# Tuning a helical minibinder against a Spirosoma protein

We start with a 92-residue helical minibinder, modelled with its second helix lying across the target and its first helix supporting it from the side. The target is a Spirosoma endophyticum protein annotated as a Tat (twin-arginine translocation) pathway signal sequence.

Target sequence: MTEYNLNKLTRRKLINLAFTSAAFLAEVTQPAFKLELYYFEGHFIEVSYRKKKPVNEAVHWQICTVNHFPDSPDNTNYLTIYLTQITLPMGKMKN

Starting design: MDLERIKDLLVIVERFLSALENIEEKYKSGKISPERAKAFFSFLKRAYEFLVKELDKLPDKDDPDLLEKLRDKIFLFKKIVSRALKEVKSSQ

In silico complex, binder last:
């Protein structure tokens, strides 16, 4: 998988790829933000969220950014937040 | 302190080894797909790189036996995750 194949995707297409085709790996939830980590064809995809103020009493997460990077030793620093909190989502795993 | 950090890293590598064992068991029993197993093993291979970087940051050693234990665990983790990743790729 070449890096710029994902670079050609719009933000919307990259988000859709993460949610429909990528393997969910990990989640980090903090009071004001949430991060989700996905894996697709030799790339990590990260979706970040910020908490939106309730409009109808329900808490809503709004997607803030989406990033991607190759599965490479050079990019291990981008994984640190997930690795230091390693609680694999075993109960959330789907086949 | 360096001693405290070494102990923290030992806890972390034990968690990675436990996760690796769990994922291997689920893959071999068919409870997760080869693609999901590959994704987790790839993520855990980056966990090895994280451990190496953290090990390299430790200053002069005050407890060589504990540091050797850490290095042995990290090496074991690398061997198992590399084998698991190779096996899942060859089965597809």
């Amino acid at each position: 998988m070449t890096e710029y194949n994902l670079n050609k995707l719009t933000r919307r297409k990259l988000i859709n790829l993460a949610f429909t085709s990528a393997a969910f790996l990990a989640e980090v939830t903090q009071p004001a933000f949430k991060l989700e980590l996905y894996y697709f064809e030799g790339h990590f995809i990260e979706v970040s969220y910020r908490k939106k103020k309730p409009v109808n009493e329900a808490v809503h997460w709004q997607i803030c950014t989406v990033n991607h990077f190759p599965d490479s030793p050079d990019n291990t620093n981008y994984l640190t937040i997930y690795l230091t909190q390693i609680t694999l989502p075993m109960g959330k795993m789907k086949n | 302190m360096d001693l405290e950090r070494i102990k923290d890293l030992l806890v972390i590598v034990e968690r990675f080894l436990s996760a690796l064992e769990n994922i291997e068991e689920k893959y071999k029993s068919g409870k997760i797909s080869p693609e999901r197993a590959k994704a987790f093993f790839s993520f855990l291979k980056r966990a090895y790189e994280f451990l190496v970087k953290e090990l390299d940051k430790l200053p002069d050693k005050d407890d060589p036996d504990l540091l050797e234990k850490l290095r042995d665990k990290i090496f074991l983790f690398k061997k198992i995750v590399s084998r698991a990743l190779k096996e899942v790729k060859s089965s597809q």

On the binder's second helix, Phe43 sits among the target's Leu25, Leu37, Phe44, Tyr82, Leu83 and Leu88. A turn along, binder Arg46 forms a salt bridge with target Asp71. From the first helix, Arg15 and Phe16 rest against the target's Ile86 and Leu83, respectively.

Every structure and every effect on binding here is a computer model's judgement, not a measurement. Each round makes one mutation in the best binder so far, the incumbent.

## Round 1: p.Arg15Asn

Our first mutation, p.Arg15Asn, is predicted to be neutral. The shorter asparagine still leans on target Ile86 and adds a hydrogen bond to its backbone. That bond brings no evident advantage, so we keep the starting design.

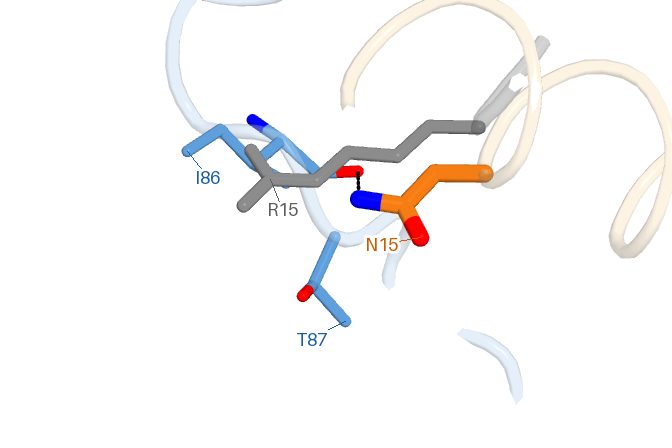
Here p.Arg15Asn appears with the old side chain in gray, the new one in orange, and target Ile86 and Thr87 in blue. The close-ups each come from a single predicted structure, whose polar contacts are dashed; a bond that most other predictions lack is treated as absent in the text.

## Round 2: p.Ser82Asp

With p.Ser82Asp, in the binder's third helix, the modelled interface improves, and we have a new incumbent. Neither serine nor aspartate makes a steady contact with the target. Elsewhere, binder Arg46 stops packing against target Asp71, although their salt bridge remains. The added negative charge might act indirectly, but the contacts do not explain the gain.

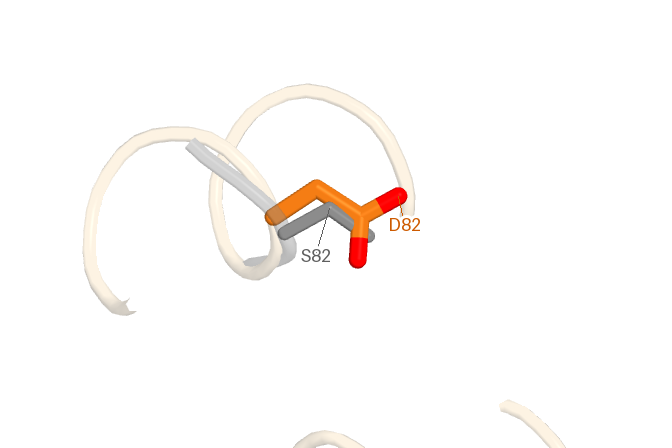
The site of p.Ser82Asp, with no target residue near enough to draw.

## Round 3: p.Ile12Tyr

Back in the first helix, p.Ile12Tyr comes out ahead in the prediction. Isoleucine only grazes target Leu83, whereas tyrosine settles against target Thr84. Binder Phe40 also picks up target Met90, and binder Ala47 meets target Leu83, while binder Phe43 lets go of target Leu88.

The longer aromatic side chain plausibly spans a gap to the target helix that isoleucine cannot. We carry Tyr12 forward together with Asp82.

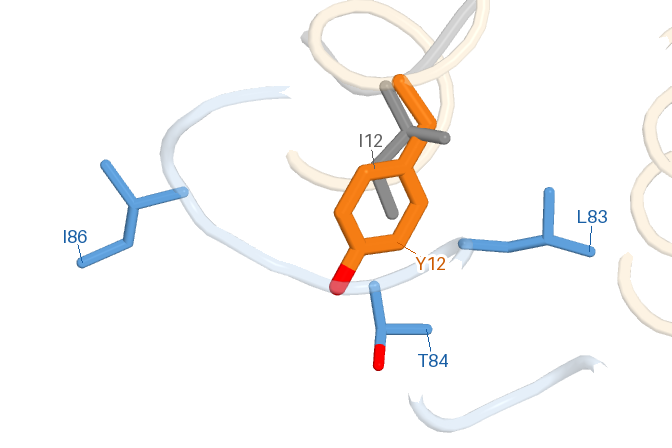
The mutation p.Ile12Tyr beside target Leu83, Thr84 and Ile86.

## Round 4: p.Leu3Lys

The prediction for p.Leu3Lys is neutral. This position, near the start of the first helix, has no lasting contact with the target as either leucine or lysine, and the incumbent stays.

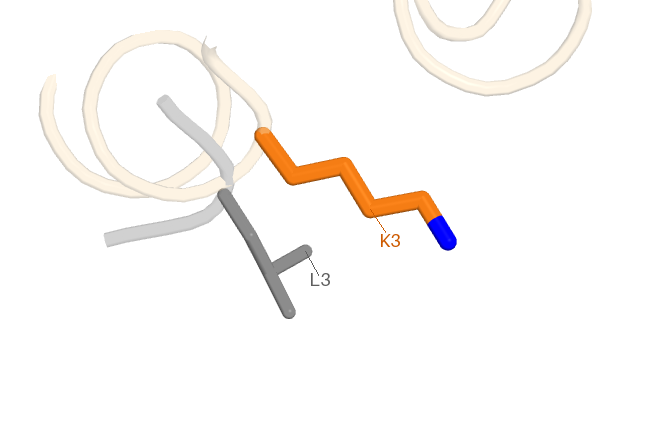
The site of p.Leu3Lys, with no target residue in drawing range.

## Round 5: p.Glu49Leu

With p.Glu49Leu, in the second helix, the modelled interface deteriorates sharply. Glutamate lies against the target's Pro73 and Thr76, and leucine keeps only Pro73. Binder Lys53 loses its hydrogen bond to the backbone of that proline, and binder Phe43 parts from target Leu79. New contacts from binder Arg46 to target Asp71, including a backbone hydrogen bond, do not compensate.

This fairly polar edge of the site may suit a carboxylate better than a branched hydrocarbon. We keep glutamate.

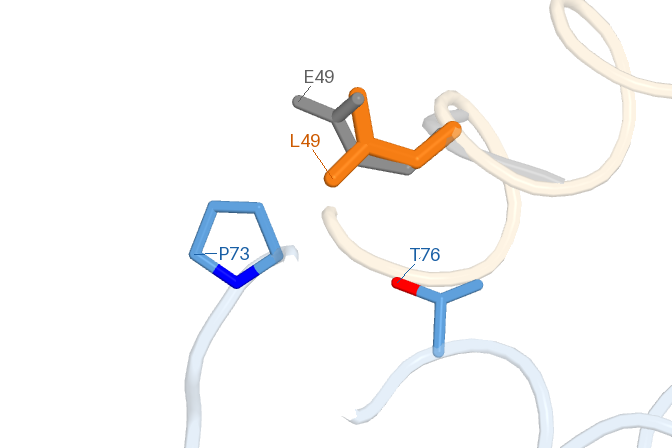
The mutation p.Glu49Leu next to target Pro73 and Thr76.

## Round 6: p.Asn22Glu

In the first helix, p.Asn22Glu comes out level in the prediction and is not kept. Binder Asn22 touches target Met90 in the starting design, but it has no steady partner in the incumbent, and glutamate finds none either.

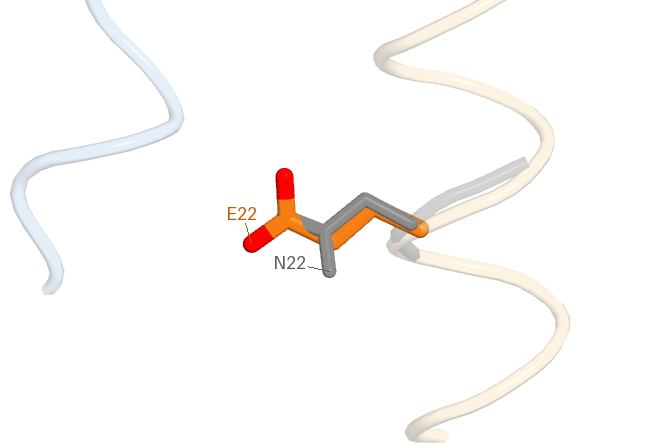
The site of p.Asn22Glu, with no target residue close enough to show.

## Round 7: p.Arg46Ile

The mutation p.Arg46Ile is predicted to be strongly deleterious. Arginine runs along the target's Phe44, Ser72, Pro73 and Leu79 and pairs with Asp71. Isoleucine touches most of these, plus target Thr76, but loses Pro73 and the salt bridge. Next door, binder Ala47 comes away from target Leu83.

It is tempting to blame the missing charge, but shape changes too. Isoleucine branches right beside the backbone and may disturb how the helix seats. Arginine stays.

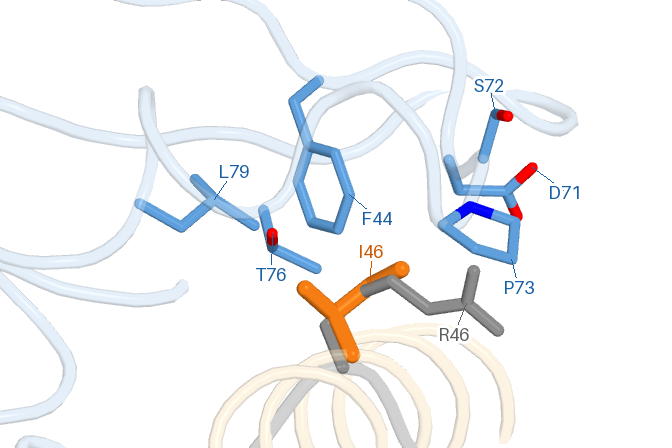
The mutation p.Arg46Ile among target Phe44, Asp71, Ser72, Pro73, Thr76 and Leu79.

## Round 8: p.Phe50Tyr

With p.Phe50Tyr, in the second helix, the modelled interface holds steady. The ring stays on the target's Leu83 and Thr84 and now reaches Thr80 as well. There seems to be room for a hydroxyl but no reward for it, so we retain phenylalanine.

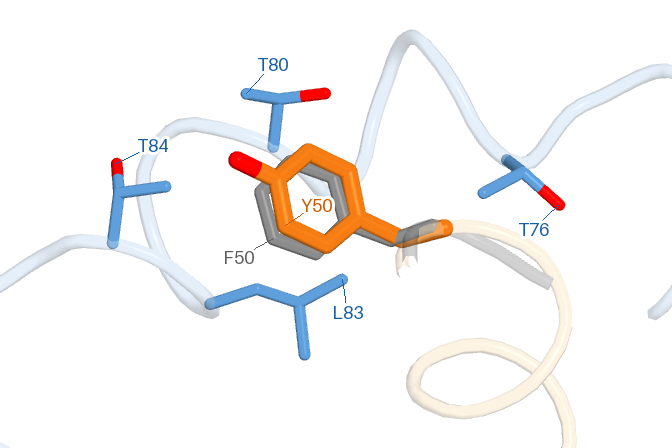
The mutation p.Phe50Tyr facing target Thr76, Thr80, Leu83 and Thr84.

## Round 9: p.Arg46Lys

Next, p.Arg46Lys comes out far behind in the prediction. Lysine keeps the target's Ser72 and Leu79, but gives up Phe44, Pro73 and the salt bridge to Asp71. Binder Ala47 again loses target Leu83.

So positive charge alone is apparently insufficient. We can infer that the way the side chain fills this space matters, and we leave arginine in place.

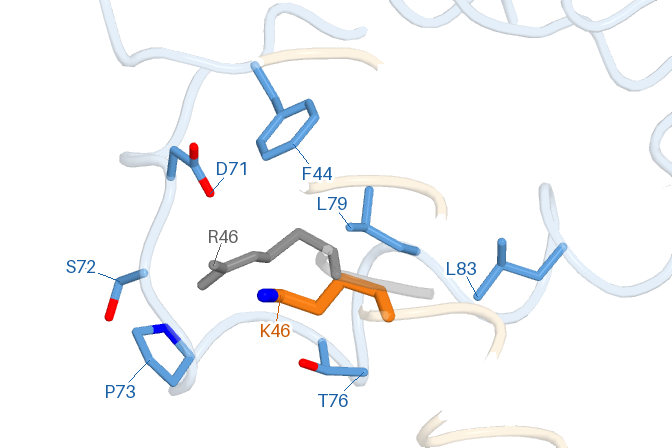
The mutation p.Arg46Lys with target residues including Phe44, Asp71, Ser72, Pro73 and Leu79.

## Round 10: p.Arg46Met

At the same position, p.Arg46Met is predicted to be neutral. Methionine cannot form a salt bridge and misses target Pro73, yet it lies along the target's Phe44, Asp71, Ser72, Asn75, Thr76 and Leu79. Binder Ala47 stays on target Leu83.

The salt bridge therefore looks dispensable if a flexible, unbranched side chain packs well enough. A tie does not displace the incumbent.

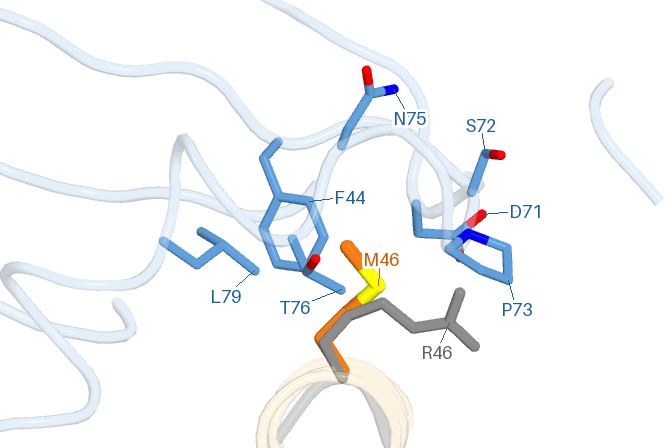
The mutation p.Arg46Met with target residues including Phe44, Asp71, Asn75, Thr76 and Leu79.

## Round 11: p.Arg36His

Earlier in the second helix, p.Arg36His draws level in the prediction. Arginine hydrogen-bonds to the backbone of the target's Phe24 and Lys94 and touches Asn95. Histidine keeps the Phe24 bond and rests on target Ala23. Reaching the target's tail seems optional, but we stay with arginine.

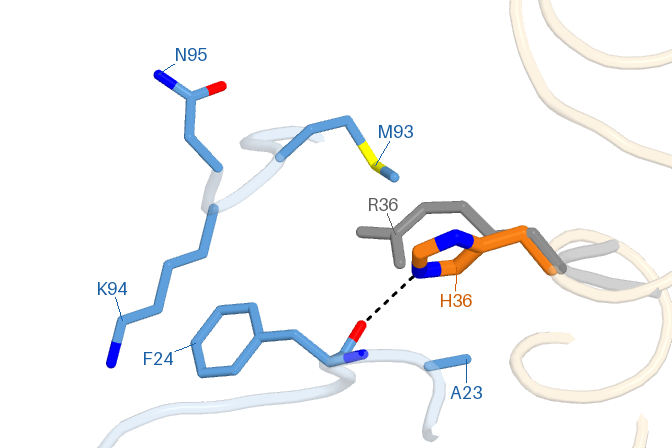
The mutation p.Arg36His near target Ala23, Phe24, Met93, Lys94 and Asn95.

## Round 12: p.Arg15Asn

Now p.Arg15Asn returns on the current incumbent, and it is again predicted to be neutral. In this background, arginine touches target Ile86 and hydrogen-bonds to the backbone of target Gln85 and Ile86. Asparagine holds none of these contacts, which suggests they contribute little. The incumbent is unchanged.

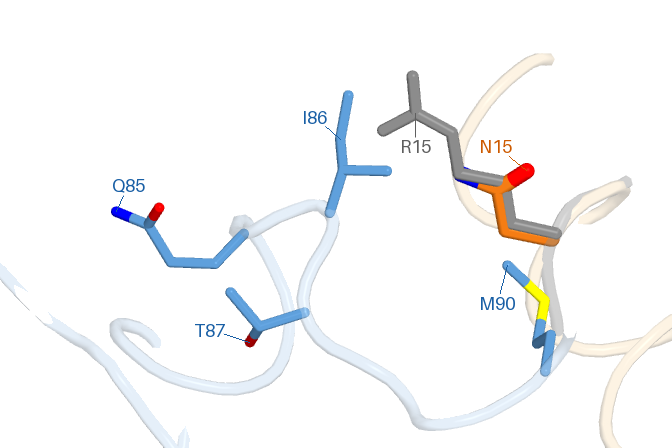
The mutation p.Arg15Asn alongside target Gln85, Ile86, Thr87 and Met90.

## Round 13: p.Phe43Met

With p.Phe43Met, the modelled interface deteriorates. Phenylalanine nestles among the target's Leu25, Leu37, Phe44, Leu79, Tyr82, Leu83 and Met90. Methionine retains only Leu25 and Phe44 from that group, and adds target Leu88.

Both side chains are hydrophobic, but a thin chain probably cannot fill this broad pocket as a ring does. We keep phenylalanine.

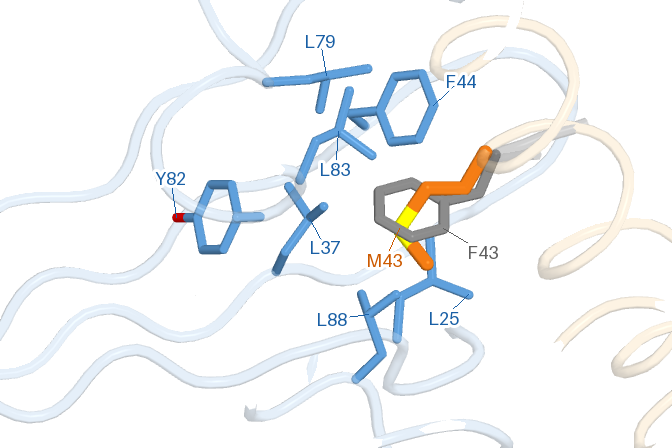
The mutation p.Phe43Met amid target Leu25, Leu37, Phe44, Leu79, Tyr82, Leu83 and Leu88.

## Round 14: p.Arg46Phe

The mutation p.Arg46Phe falls far behind in the prediction and is set aside. The ring touches the same target residues as arginine, though without the salt bridge. Around it, the binder's Phe43, Ala47 and Glu49 lose the target's Leu79, Leu83 and Pro73, respectively.

A rigid ring may prop the helix away. Notice that binder Ala47 loses its contact with isoleucine, lysine or phenylalanine at position 46, and keeps it with methionine. That pattern points to helix seating without proving it.

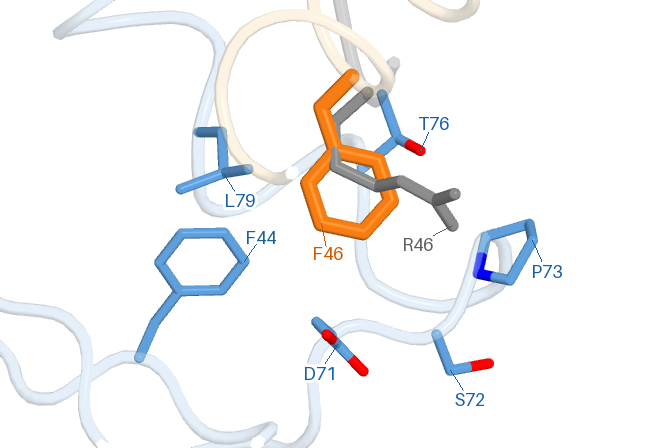
The mutation p.Arg46Phe among target Phe44, Asp71, Ser72, Pro73, Thr76 and Leu79.

## Round 15: p.Arg15His

With p.Arg15His, the modelled interface fares about the same, and the incumbent stands. Histidine stays against target Ile86 but drops arginine's backbone hydrogen bonds. As with asparagine, this position appears forgiving.

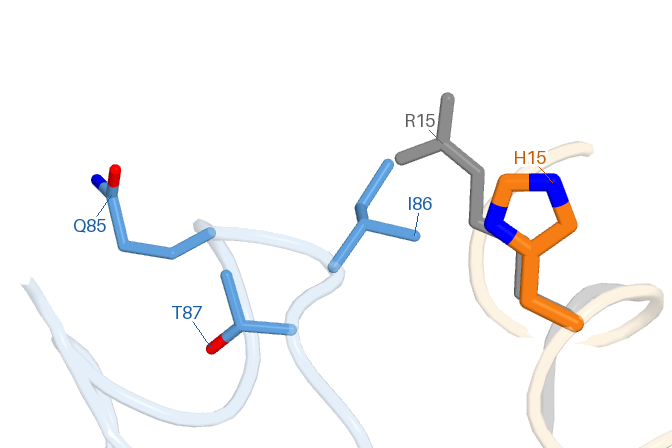
The mutation p.Arg15His beside target Gln85, Ile86 and Thr87.

## Round 16: p.Arg36Tyr

The prediction for p.Arg36Tyr is neutral. Tyrosine trades arginine's backbone hydrogen bonds for packing against the target's Ala23 and Met93, and binder Ile32 also reaches that methionine. Nonpolar contact may substitute for polar contact here, or the position may simply matter little. Arginine remains.

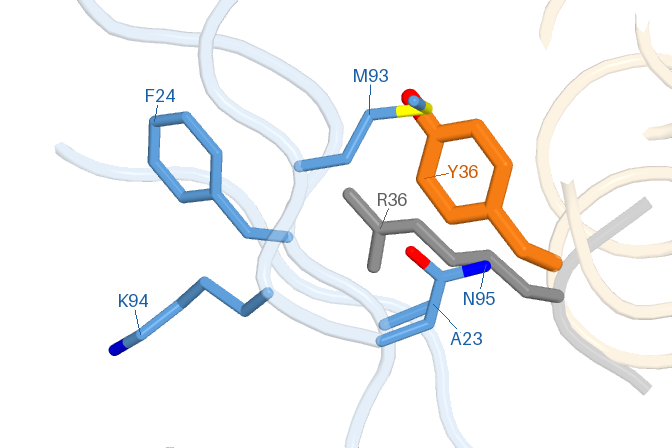
The mutation p.Arg36Tyr near target Ala23, Phe24, Met93, Lys94 and Asn95.

## Round 17: p.Phe50Trp

Next, p.Phe50Trp comes out even in the prediction. Tryptophan keeps the target's Leu83 and Thr84, and it both touches and hydrogen-bonds to target Thr80. As with tyrosine, a larger ring fits and adds contact without a predicted gain, so we do not adopt it.

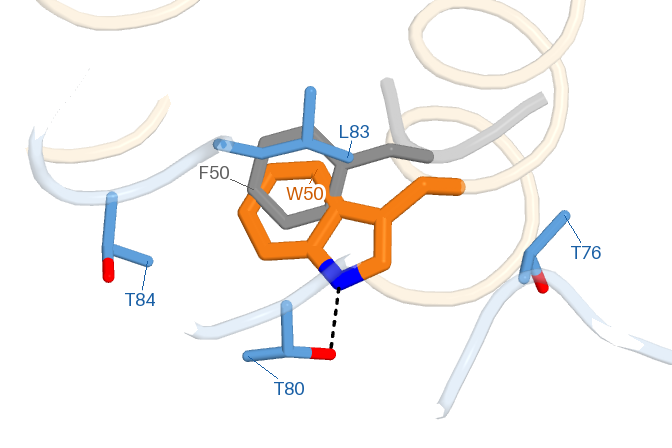
The mutation p.Phe50Trp facing target Thr76, Thr80, Leu83 and Thr84.

## Round 18: p.Ala47Val

In the second helix, p.Ala47Val is predicted to be highly deleterious. Both residues touch target Leu83, but the surroundings shift. The binder's Glu49 and Phe50 lose the target's Thr76 and Thr84, respectively, while new contacts form with the target's Thr80, Ile86 and Met90.

The likely reading is that the helices approach too closely here for valine's extra methyl groups. Valine is also less comfortable in a helix. We keep alanine.

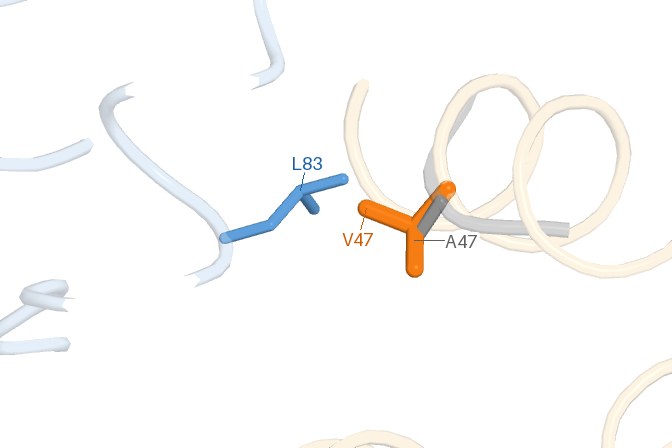
The mutation p.Ala47Val opposite target Leu83.

## Round 19: p.Phe40Tyr

Also in the second helix, p.Phe40Tyr is predicted to be neutral and is not carried forward. Phenylalanine touches the target's Leu25, Met90 and Met93, while tyrosine keeps only Leu25. Binder Arg36 gains target Ala23. The contacts with the methionines appear to be expendable.

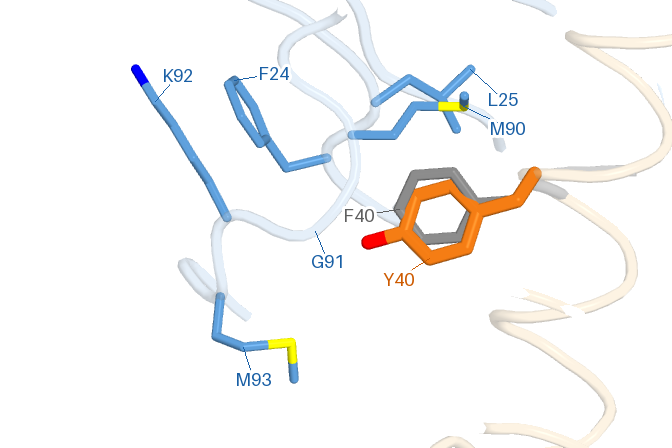
The mutation p.Phe40Tyr with target residues including Phe24, Leu25, Met90 and Met93.

## The resulting design: p.Ile12Tyr/p.Ser82Asp

Our best design is the incumbent from round 3, carrying p.Ile12Tyr/p.Ser82Asp. It comes out far ahead of the start in the prediction, and its interface is modelled with confidence.

Final design: MDLERIKDLLVYVERFLSALENIEEKYKSGKISPERAKAFFSFLKRAYEFLVKELDKLPDKDDPDLLEKLRDKIFLFKKIVDRALKEVKSSQ

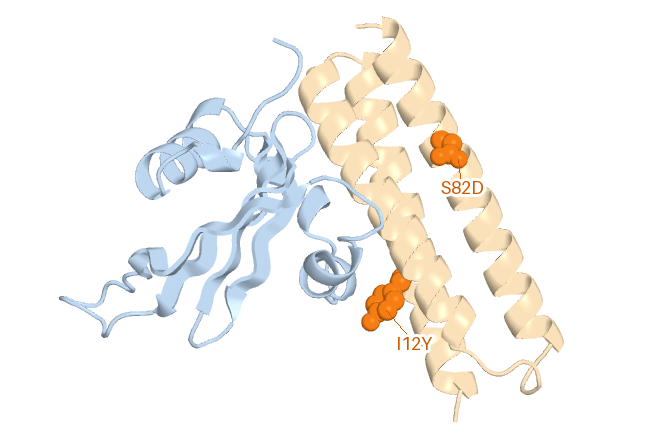
The whole final complex, with the target in pale blue, the binder in pale orange, and the side chains from p.Ile12Tyr/p.Ser82Asp as orange spheres.

So what does this target want? The predictions favor an interface carried by the binder's second helix. Position 43 does better with phenylalanine than methionine in the target's hydrophobic pocket. Position 47 calls for a small alanine against target Leu83, and position 49 for glutamate beside target Pro73 and Thr76. Position 46 suits arginine or methionine, flexible chains that reach both Phe44 and Asp71 on the target.

Beyond that helix, the predictions favor tyrosine at binder position 12, reaching target Thr84, and aspartate at binder position 82, for reasons the contacts leave open. Binder positions 40 and 50 accept the other aromatic rings tried, and positions 15 and 36 tolerate varied replacements.

What the predictions tell us to avoid lies in the middle of the binder's second helix: removing the ring at 43, putting isoleucine, lysine or phenylalanine at 46, adding branched bulk at 47, or replacing the glutamate at 49 with leucine.